The starting design is a 64-residue minibinder against indole-3-glycerol phosphate synthase from Pyrobaculum neutrophilum. All structures and outcomes here are computed, not measured, and real binding may differ.

Target: MDFLVAVKKTVELRLSTEPSPPQRTAPLVDFTKAVGDFGIIAEYKRASPRGVVRLDLPPWAYFAELHSYASAFSVLTEPFWFLGDYRFIPIAKAFKPVLMKDFVIDRRQIEAAYGYGADAVLIIYRLVEREKAMELAEYAQRLGLTPLVEVDNAQDAREVATWGGRVVIGINARDLRTLETNLTRAFDIAKSLRGDVDYIIESGISRPEEVEKACLLYARGVLVGTSLMKNPALAKELKAAAERCLARR

Starting design: MRIVDVYFEFEGKELVITFELDDKGKIIYASLFNPDYSDLPDLDLEKLIDKIIEVHDKVVEEHK

Predicted starting complex, target first:
């Protein structure tokens, strides 16, 4: 059994008992506009299936420290494997627009993203396949959310680009079956797109040089998790790298 | 609201599922944690999922 099958089963368990989400009170923001020409999305991630990242940094401290450097926040809400929580969304939303990072297989999870105050929601193409991913993305758009559709190859990226509406493409450097990260592969995919699609590089970024590389490839942004959780002070250097690139573009 | 921790051993690791229940006994949050571990996917995921489902169903039944 690979991890995608395992997490799907734990999502099914969650959905069997999960209460209806709260009524949304936060303003809905255009996530793509907030990221701009090239933005840093800072991710709050306490753990992954490969281990604890950091538990001594509360969400309000992370978001308060990073909001001056991040264009948006990504919030893990998957509780079994990532120790995420929907209730972190409104904390992040007090500072910046929010992407809900979870393993979405059902419209109820998109309703939770909306209710807790997210502005974008992750849809993993390989998790649910083409038809279901399109349905979930369309539903997210109907609620005014931006679907971030995660792919692991250029062909799927080009397919998603044809869907229309407000969609962001995520190139994941992490193999969700093995949990291995390969940033070189993600950059190779990005190079093959040559600006034909709007995309974000979702993992593996830890250094200013990698931010500049993504920006010079005309990515719309980078999503940075583990490195910023372990060292929030890095955010200033990553922002400076983004600004240097944008000055040259 | 109640917190219910269910501990179990799996492949030499002590794991805990922490359930948060509402006032009606319904599960509203659940997390898996291994304080001594790393690399949960290196475990037998099929057997681990079977165990997780078993624990979950017991908590649902006990607080029905």
């Amino acid at each position: 059994m690979d991890f995608l099958v395992a997490v799907k089963k734990t999502v099914e368990l969650r959905l069997s008992t999960e209460p209806s989400p709260p009524q949304r009170t936060a303003p809905l923001v255009d996530f793509t506009k907030a990221v701009g020409d090239f933005g840093i999305i800072a991710e709050y991630k306490r753990a992954s299936p490969r281990g604890v990242v950091r538990l001594d940094l509360p969400p309000w401290a992370y978001f308060a420290e990073l909001h001056s450097y991040a264009s948006a926040f990504s919030v893990l809400t998957e509780p079994f494997w990532f120790l995420g929580d929907y209730r972190f969304i409104p904390i992040a939303k007090a500072f910046k627009p929010v992407l809900m990072k979870d393993f979405v297989i059902d419209r109820r999870q998109i309703e939770a993203a909306y209710g807790y105050g997210a502005d974008a929601v992750l849809i993993i193409y390989r998790l649910v396949e083409r038809e279901k991913a399109m349905e979930l993305a369309e539903y997210a758009q109907r609620l005014g959310l931006t679907p971030l559709v995660e792919v692991d190859n250029a062909q799927d990226a080009r397919e998603v680009a044809t869907w229309g509406g407000r969609v962001v493409i995520g190139i994941n450097a992490r193999d969700l079956r093995t949990l291995e990260t390969n940033l070189t592969r993600a950059f190779d995919i990005a190079k093959s797109l040559r600006g034909d699609v709007d995309y974000i590089i979702e993992s593996g970024i830890s250094r200013p040089e990698e931010v500049e590389k993504a920006c010079l490839l005309y990515a719309r942004g980078v999503l940075v998790g583990t490195s910023l959780m372990k060292n929030p002070a890095l955010a200033k250097e990553l922002k400076a790298a983004a600004e240097r690139c944008l000055a040259r573009r | 609201m109640r917190i219910v921790d269910v501990y179990f051993e799996f492949e030499g690791k002590e794991l805990v599922i922490t359930f948060e229940l509402d006032d009606k006994g319904k599960i509203i949050y659940a997390s898996l944690f291994n304080p001594d571990y790393s690399d949960l996917p290196d475990l037998d995921l099929e057997k681990l999922i079977d165990k997780i489902i078993e624990v979950h169903d017991k908590v649902v039944e006990e607080h029905k």

The binder's third strand runs along the target loop bearing Pro79, Phe80 and Trp81. The binder loop that follows meets target residues Pro49 to Val52, and the binder helix rests against the target's N-terminal helix.

Is the K26N/S38E/E46L mutant better, worse or a tie? Worse, by prediction. Binder Leu46 trades target Met1 for Asp2 and Val5, and the shorter Asn26 almost lets go of target Thr17. Binder Glu38 adds a backbone hydrogen bond with target Gly51, apparently too little to compensate.

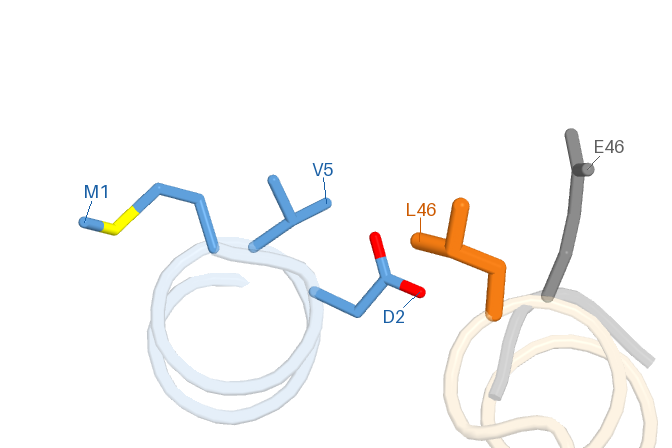
E46L beside target Met1, Asp2 and Val5, with the old side chain gray, the new one orange and target residues blue. The close-ups each come from a single predicted structure, whose polar contacts are dashed; the text goes by what most predictions agree on, which may be fewer bonds.

Is it true that A30M weakens predicted binding? No, predicted binding barely shifts. The longer side chain keeps alanine's contact with target Phe80 and reaches target Leu13 and Arg14. Binder Ile27, however, loses its hydrogen bond and packing with target Thr17, which may cancel the gain.

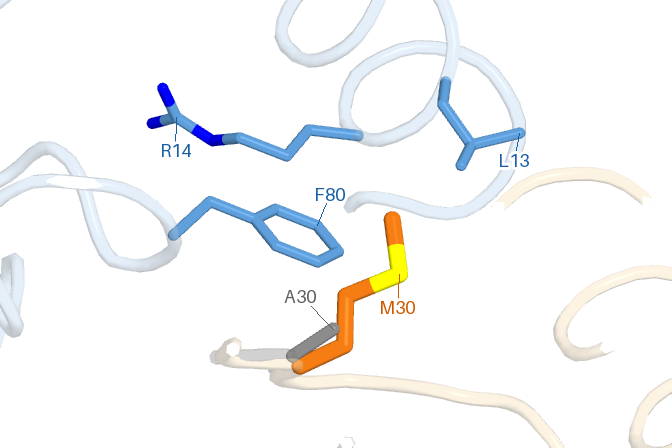
A30M beside target Leu13, Arg14 and Phe80.

Is I28V/Y29H/F33L/Y37G predicted to bind less well? No, comparable binding is expected. Binder Val28 still meets target Pro19, and His29 adds a hydrogen bond to target Asp85. The smaller Leu33 and Gly37 give up packing on target Leu55, Gly51 and Val52, so gains and losses may balance.

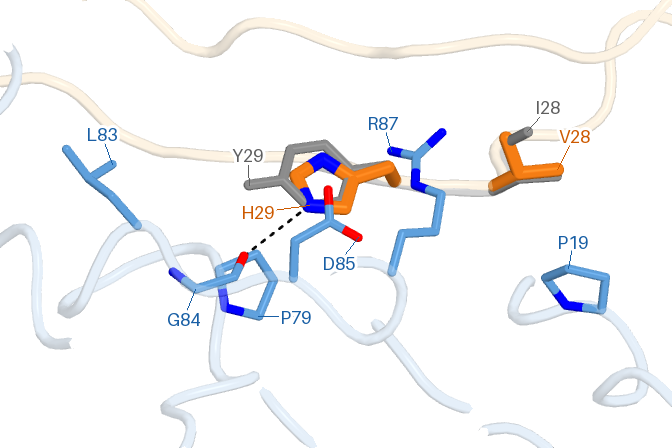
Y29H and I28V near target Pro19, Pro79, Gly84 and Asp85.

Is Y29H/P35E/D39G/P41L worth synthesizing, judging by predicted affinity? Likely yes: it is predicted to bind far better and becomes the working design. In the binder loop, Leu41 keeps proline's contacts, reaches target Phe3 and forms a backbone hydrogen bond with target Pro49, plausibly using the amide hydrogen that proline lacks. Gly39 replaces a salt bridge to target Arg50 with a backbone hydrogen bond, and binder Tyr37 gains one with target Val52. His29 loses tyrosine's bond to target Gly84, while position 35 still makes no lasting contact. No single swap can take the credit.

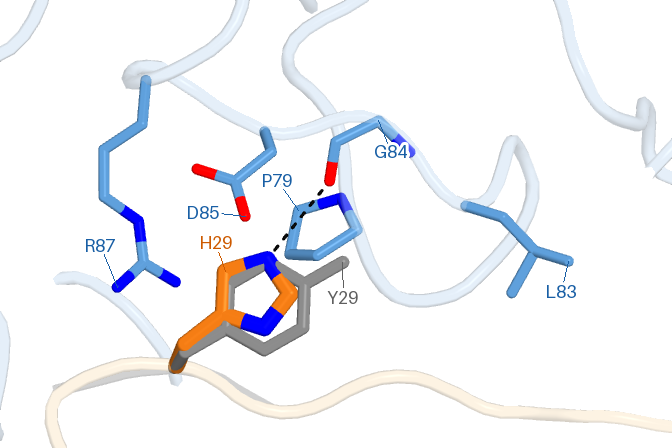
Y29H near target Pro79, Gly84 and Asp85.

After I28V/F33L/D57N, is the binder expected to hold the target more or less avidly? Less avidly, the prediction suggests. Leu33 keeps target Leu83 but loses Leu55, Val28 stays on target Pro19, and Asn57 only grazes target Leu13. Hydrogen bonds to target Thr17 and Val52 also disappear. Both strand swaps appeared in an earlier tie, so their cost may depend on context.

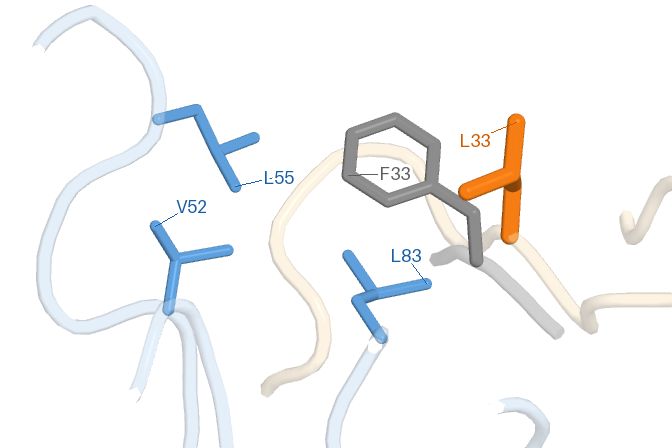
F33L beside target Val52, Leu55 and Leu83.

Better, worse or a tie for H29E/L40D/L41D? Far worse, as modelled, and the binder shifts position. The loop leucines had covered target Trp81 and Phe3 and bonded to the backbone of target Pro49; both aspartates turn to target Arg50 instead. Glu29 loses contact with target Asp85, a like charge. Asp41's new salt bridge seems a poor exchange for hydrophobic packing.

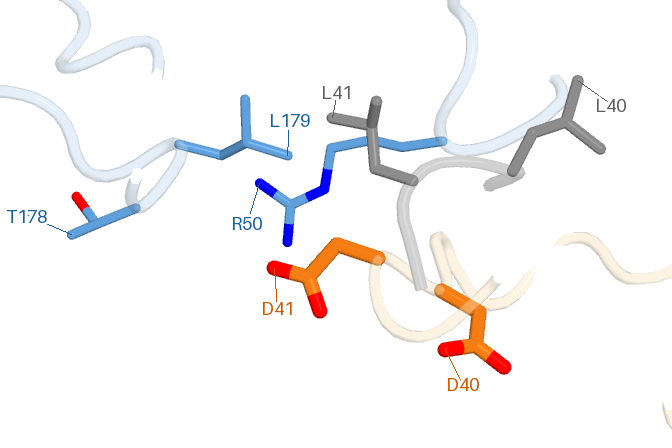
L41D and L40D near target Arg50, Thr178 and Leu179, with the old binder laid onto the new pose.

True or false: is H29V/A30L/S31I/G39F predicted to make a weaker binder? True, far weaker in the prediction. Val29 only brushes target Pro79 and Asp85, where histidine sat snugly, and Phe39 loses glycine's backbone bond to target Arg50. Those losses may outweigh Leu30's new backbone bond with target Phe80 and Ile31's packing against target Pro79 and Leu83.

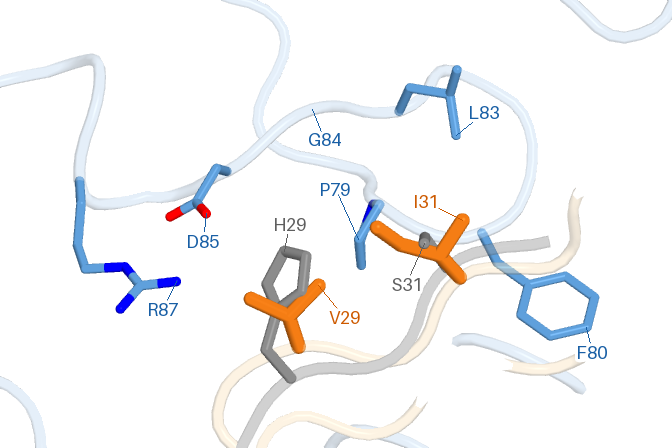
H29V and S31I near target Pro79, Leu83 and Asp85.

Should G39Y alone be expected to bind less well? Probably, though the prediction is uncertain. The backbone bond to target Arg50 goes, and the tyrosine finds no steady partner. Binder Tyr37 makes new contacts but loses its bond with target Val52. Glycine may permit a loop shape that bulky residues disfavor.

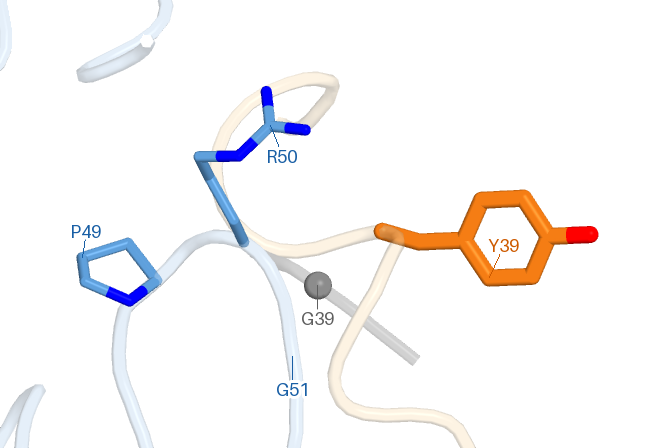
G39Y beside target Pro49, Arg50 and Gly51.

Is I52F worth making on the strength of its computed binding? Likely yes, for a slight predicted gain, and it joins the working design. Isoleucine at this helix position touched only target Phe80; phenylalanine also reaches target Thr10 and Leu13, probably filling space between the target's helix and loop. Binder Ala30 exchanges packing on target Phe80 for a backbone hydrogen bond.

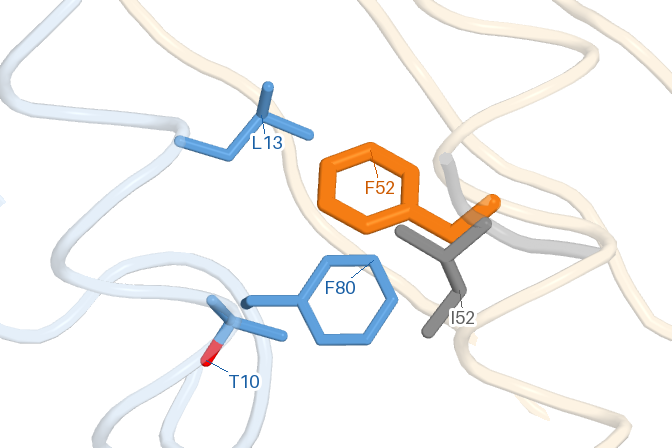
I52F among target Thr10, Leu13 and Phe80.

Is E20W/H29K/Y37V/I49W expected to bind more or less avidly? Far less avidly, by prediction. Trp20, on the second strand, forfeits the salt bridge to target Arg87. Lys29 pairs with target Asp85 but sits near that positive arginine, and Val37 loses the backbone bond to target Val52. Trp49 leaves target Ala6 and Trp81 for Met1 and Thr10, perhaps because it is too large for isoleucine's place.

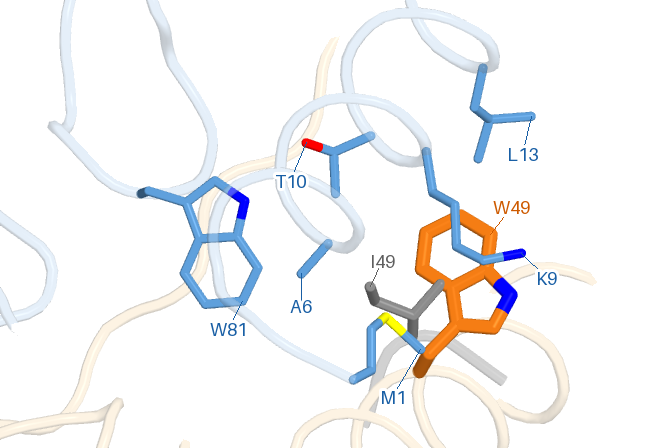
I49W near target Met1, Ala6, Lys9, Thr10 and Trp81.

Which tag fits I28Y/S38Q/E46D: better, worse or tie? A predicted tie. Tyr28 keeps target Pro19 and adds hydrogen bonds to target Asp85 and Tyr116, but binder His29 loses those it now makes to target Gly84 and Asp85, possibly an even trade. Asp46 stays on target Met1, and Gln38 hardly engages.

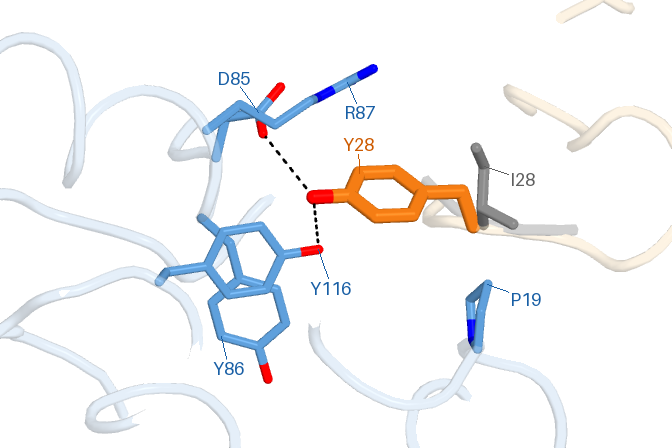
I28Y near target Pro19, Asp85, Arg87 and Tyr116.

Is it true that H29E/G39D/E46G/H56F weakens modelled binding? Yes, predicted binding is far weaker. The mutant cannot be placed reliably on the target, so new contacts offer no explanation. Beforehand, binder His29 bonded to target Asp85, which glutamate might repel, while Glu46 and His56 rested on target Met1 and Leu13.

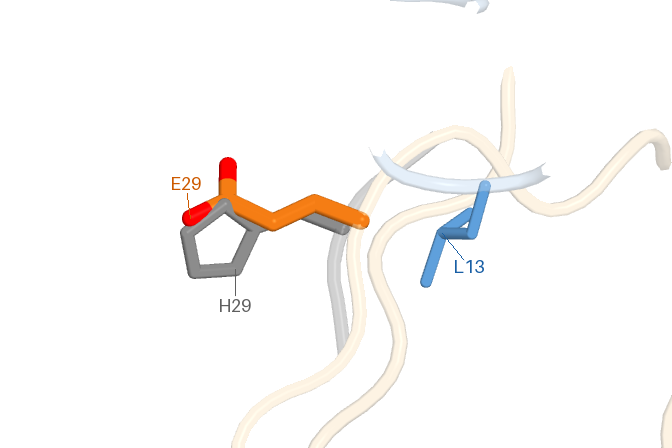
H29E with target Leu13 drawn and the old binder laid onto the new pose.

Is poorer binding expected from M1D/F33M/E46W/I53W? Yes, far poorer binding is predicted. The swaps alter the binder's contacts with target Leu55 and Met1 and put a large ring where Ile53 skimmed target Leu13. The binder's own Met1 had no steady partner. No trustworthy arrangement emerges, leaving the cause unresolved.

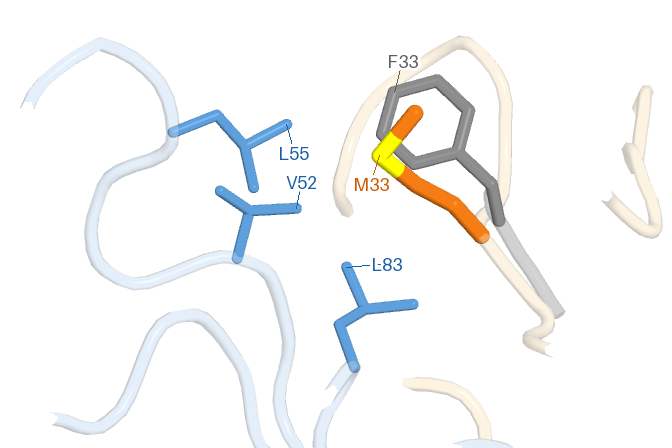
F33M with target Val52, Leu55 and Leu83.

Does E46Y merit synthesis, going by predicted affinity? No, it is predicted to bind worse. Tyrosine lies against target Met1 just as glutamate did, though binder Ala30 loses its backbone bond with target Phe80. The local contacts do not explain the decline. An acidic residue may suit this helix position, since aspartate is the only replacement seen in a mutant that holds level.

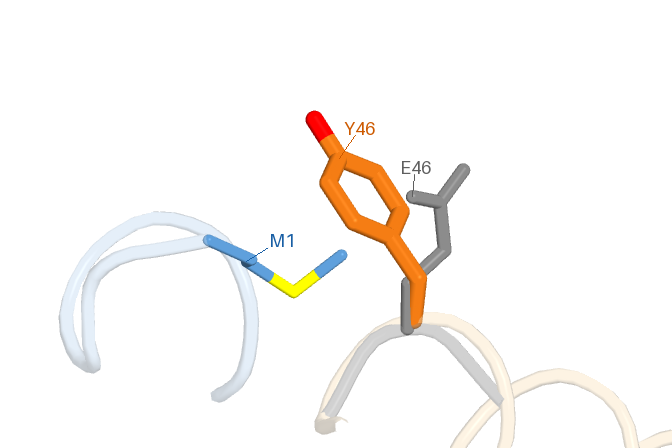
E46Y beside target Met1.

After Y37G/I49V/F52I, is predicted binding more or less avid? More avid, as computed, and this becomes the working design. Gly37 sheds tyrosine's packing but keeps the backbone bond with target Val52. Binder Val49 retains target Ala6, Lys9 and Trp81, while the restored Ile52 touches only target Phe80. Binder His29 also loses hydrogen bonds, so the contacts do not readily explain the gain. Smaller side chains may let the binder settle more comfortably, but phenylalanine at 52 was slightly favored on its own, and no swap here is isolated.

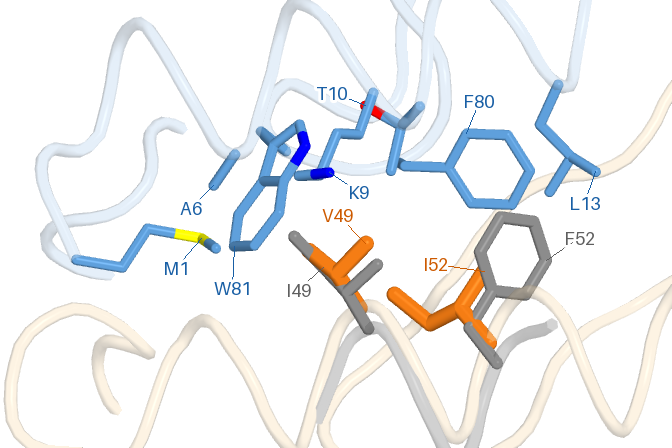
I49V and F52I near target Ala6, Lys9, Phe80 and Trp81.

Which design ranks best overall? This last one, predicted to bind far better than the start, from which it differs by Y29H/P35E/Y37G/D39G/P41L/I49V.

Final design: MRIVDVYFEFEGKELVITFELDDKGKIIHASLFNEDGSGLLDLDLEKLVDKIIEVHDKVVEEHK

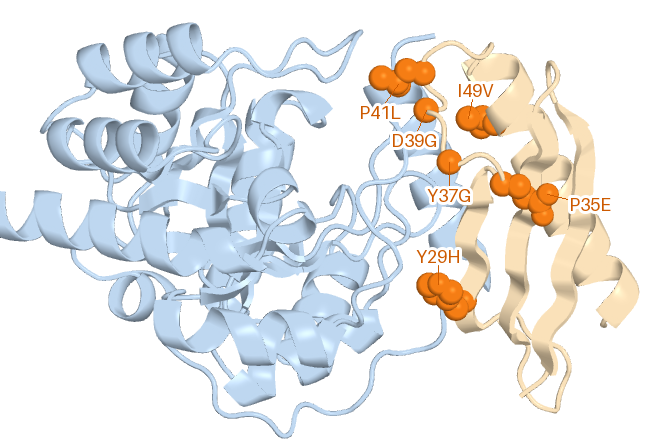
The final complex, with the target pale blue, the binder pale orange and side chains that differ from the start as orange spheres.

What does this target want from a binder? The predictions favor hydrophobic cover for target Phe80 and Trp81, supplied by binder Ala30, Leu32, Leu40, Leu45, Leu48, Val49 and Ile52. In the binder loop they favor glycines at 37 and 39, with leucines at 40 and 41 whose backbones bond to target Pro49. On the strands, the best design has His29 against target Pro79 and Asp85, Phe33 on target Leu55 and Leu83, and Glu20 paired with target Arg87.

The predictions disfavor tyrosine in place of the acid at binder position 46, and probably aromatic rings at 39. Charges at 29, 40 or 41 and tryptophan at 20, 49 or 53 also look best avoided, although these appear only alongside other swaps. Extra contacts seem to bring little when they displace existing hydrogen bonds.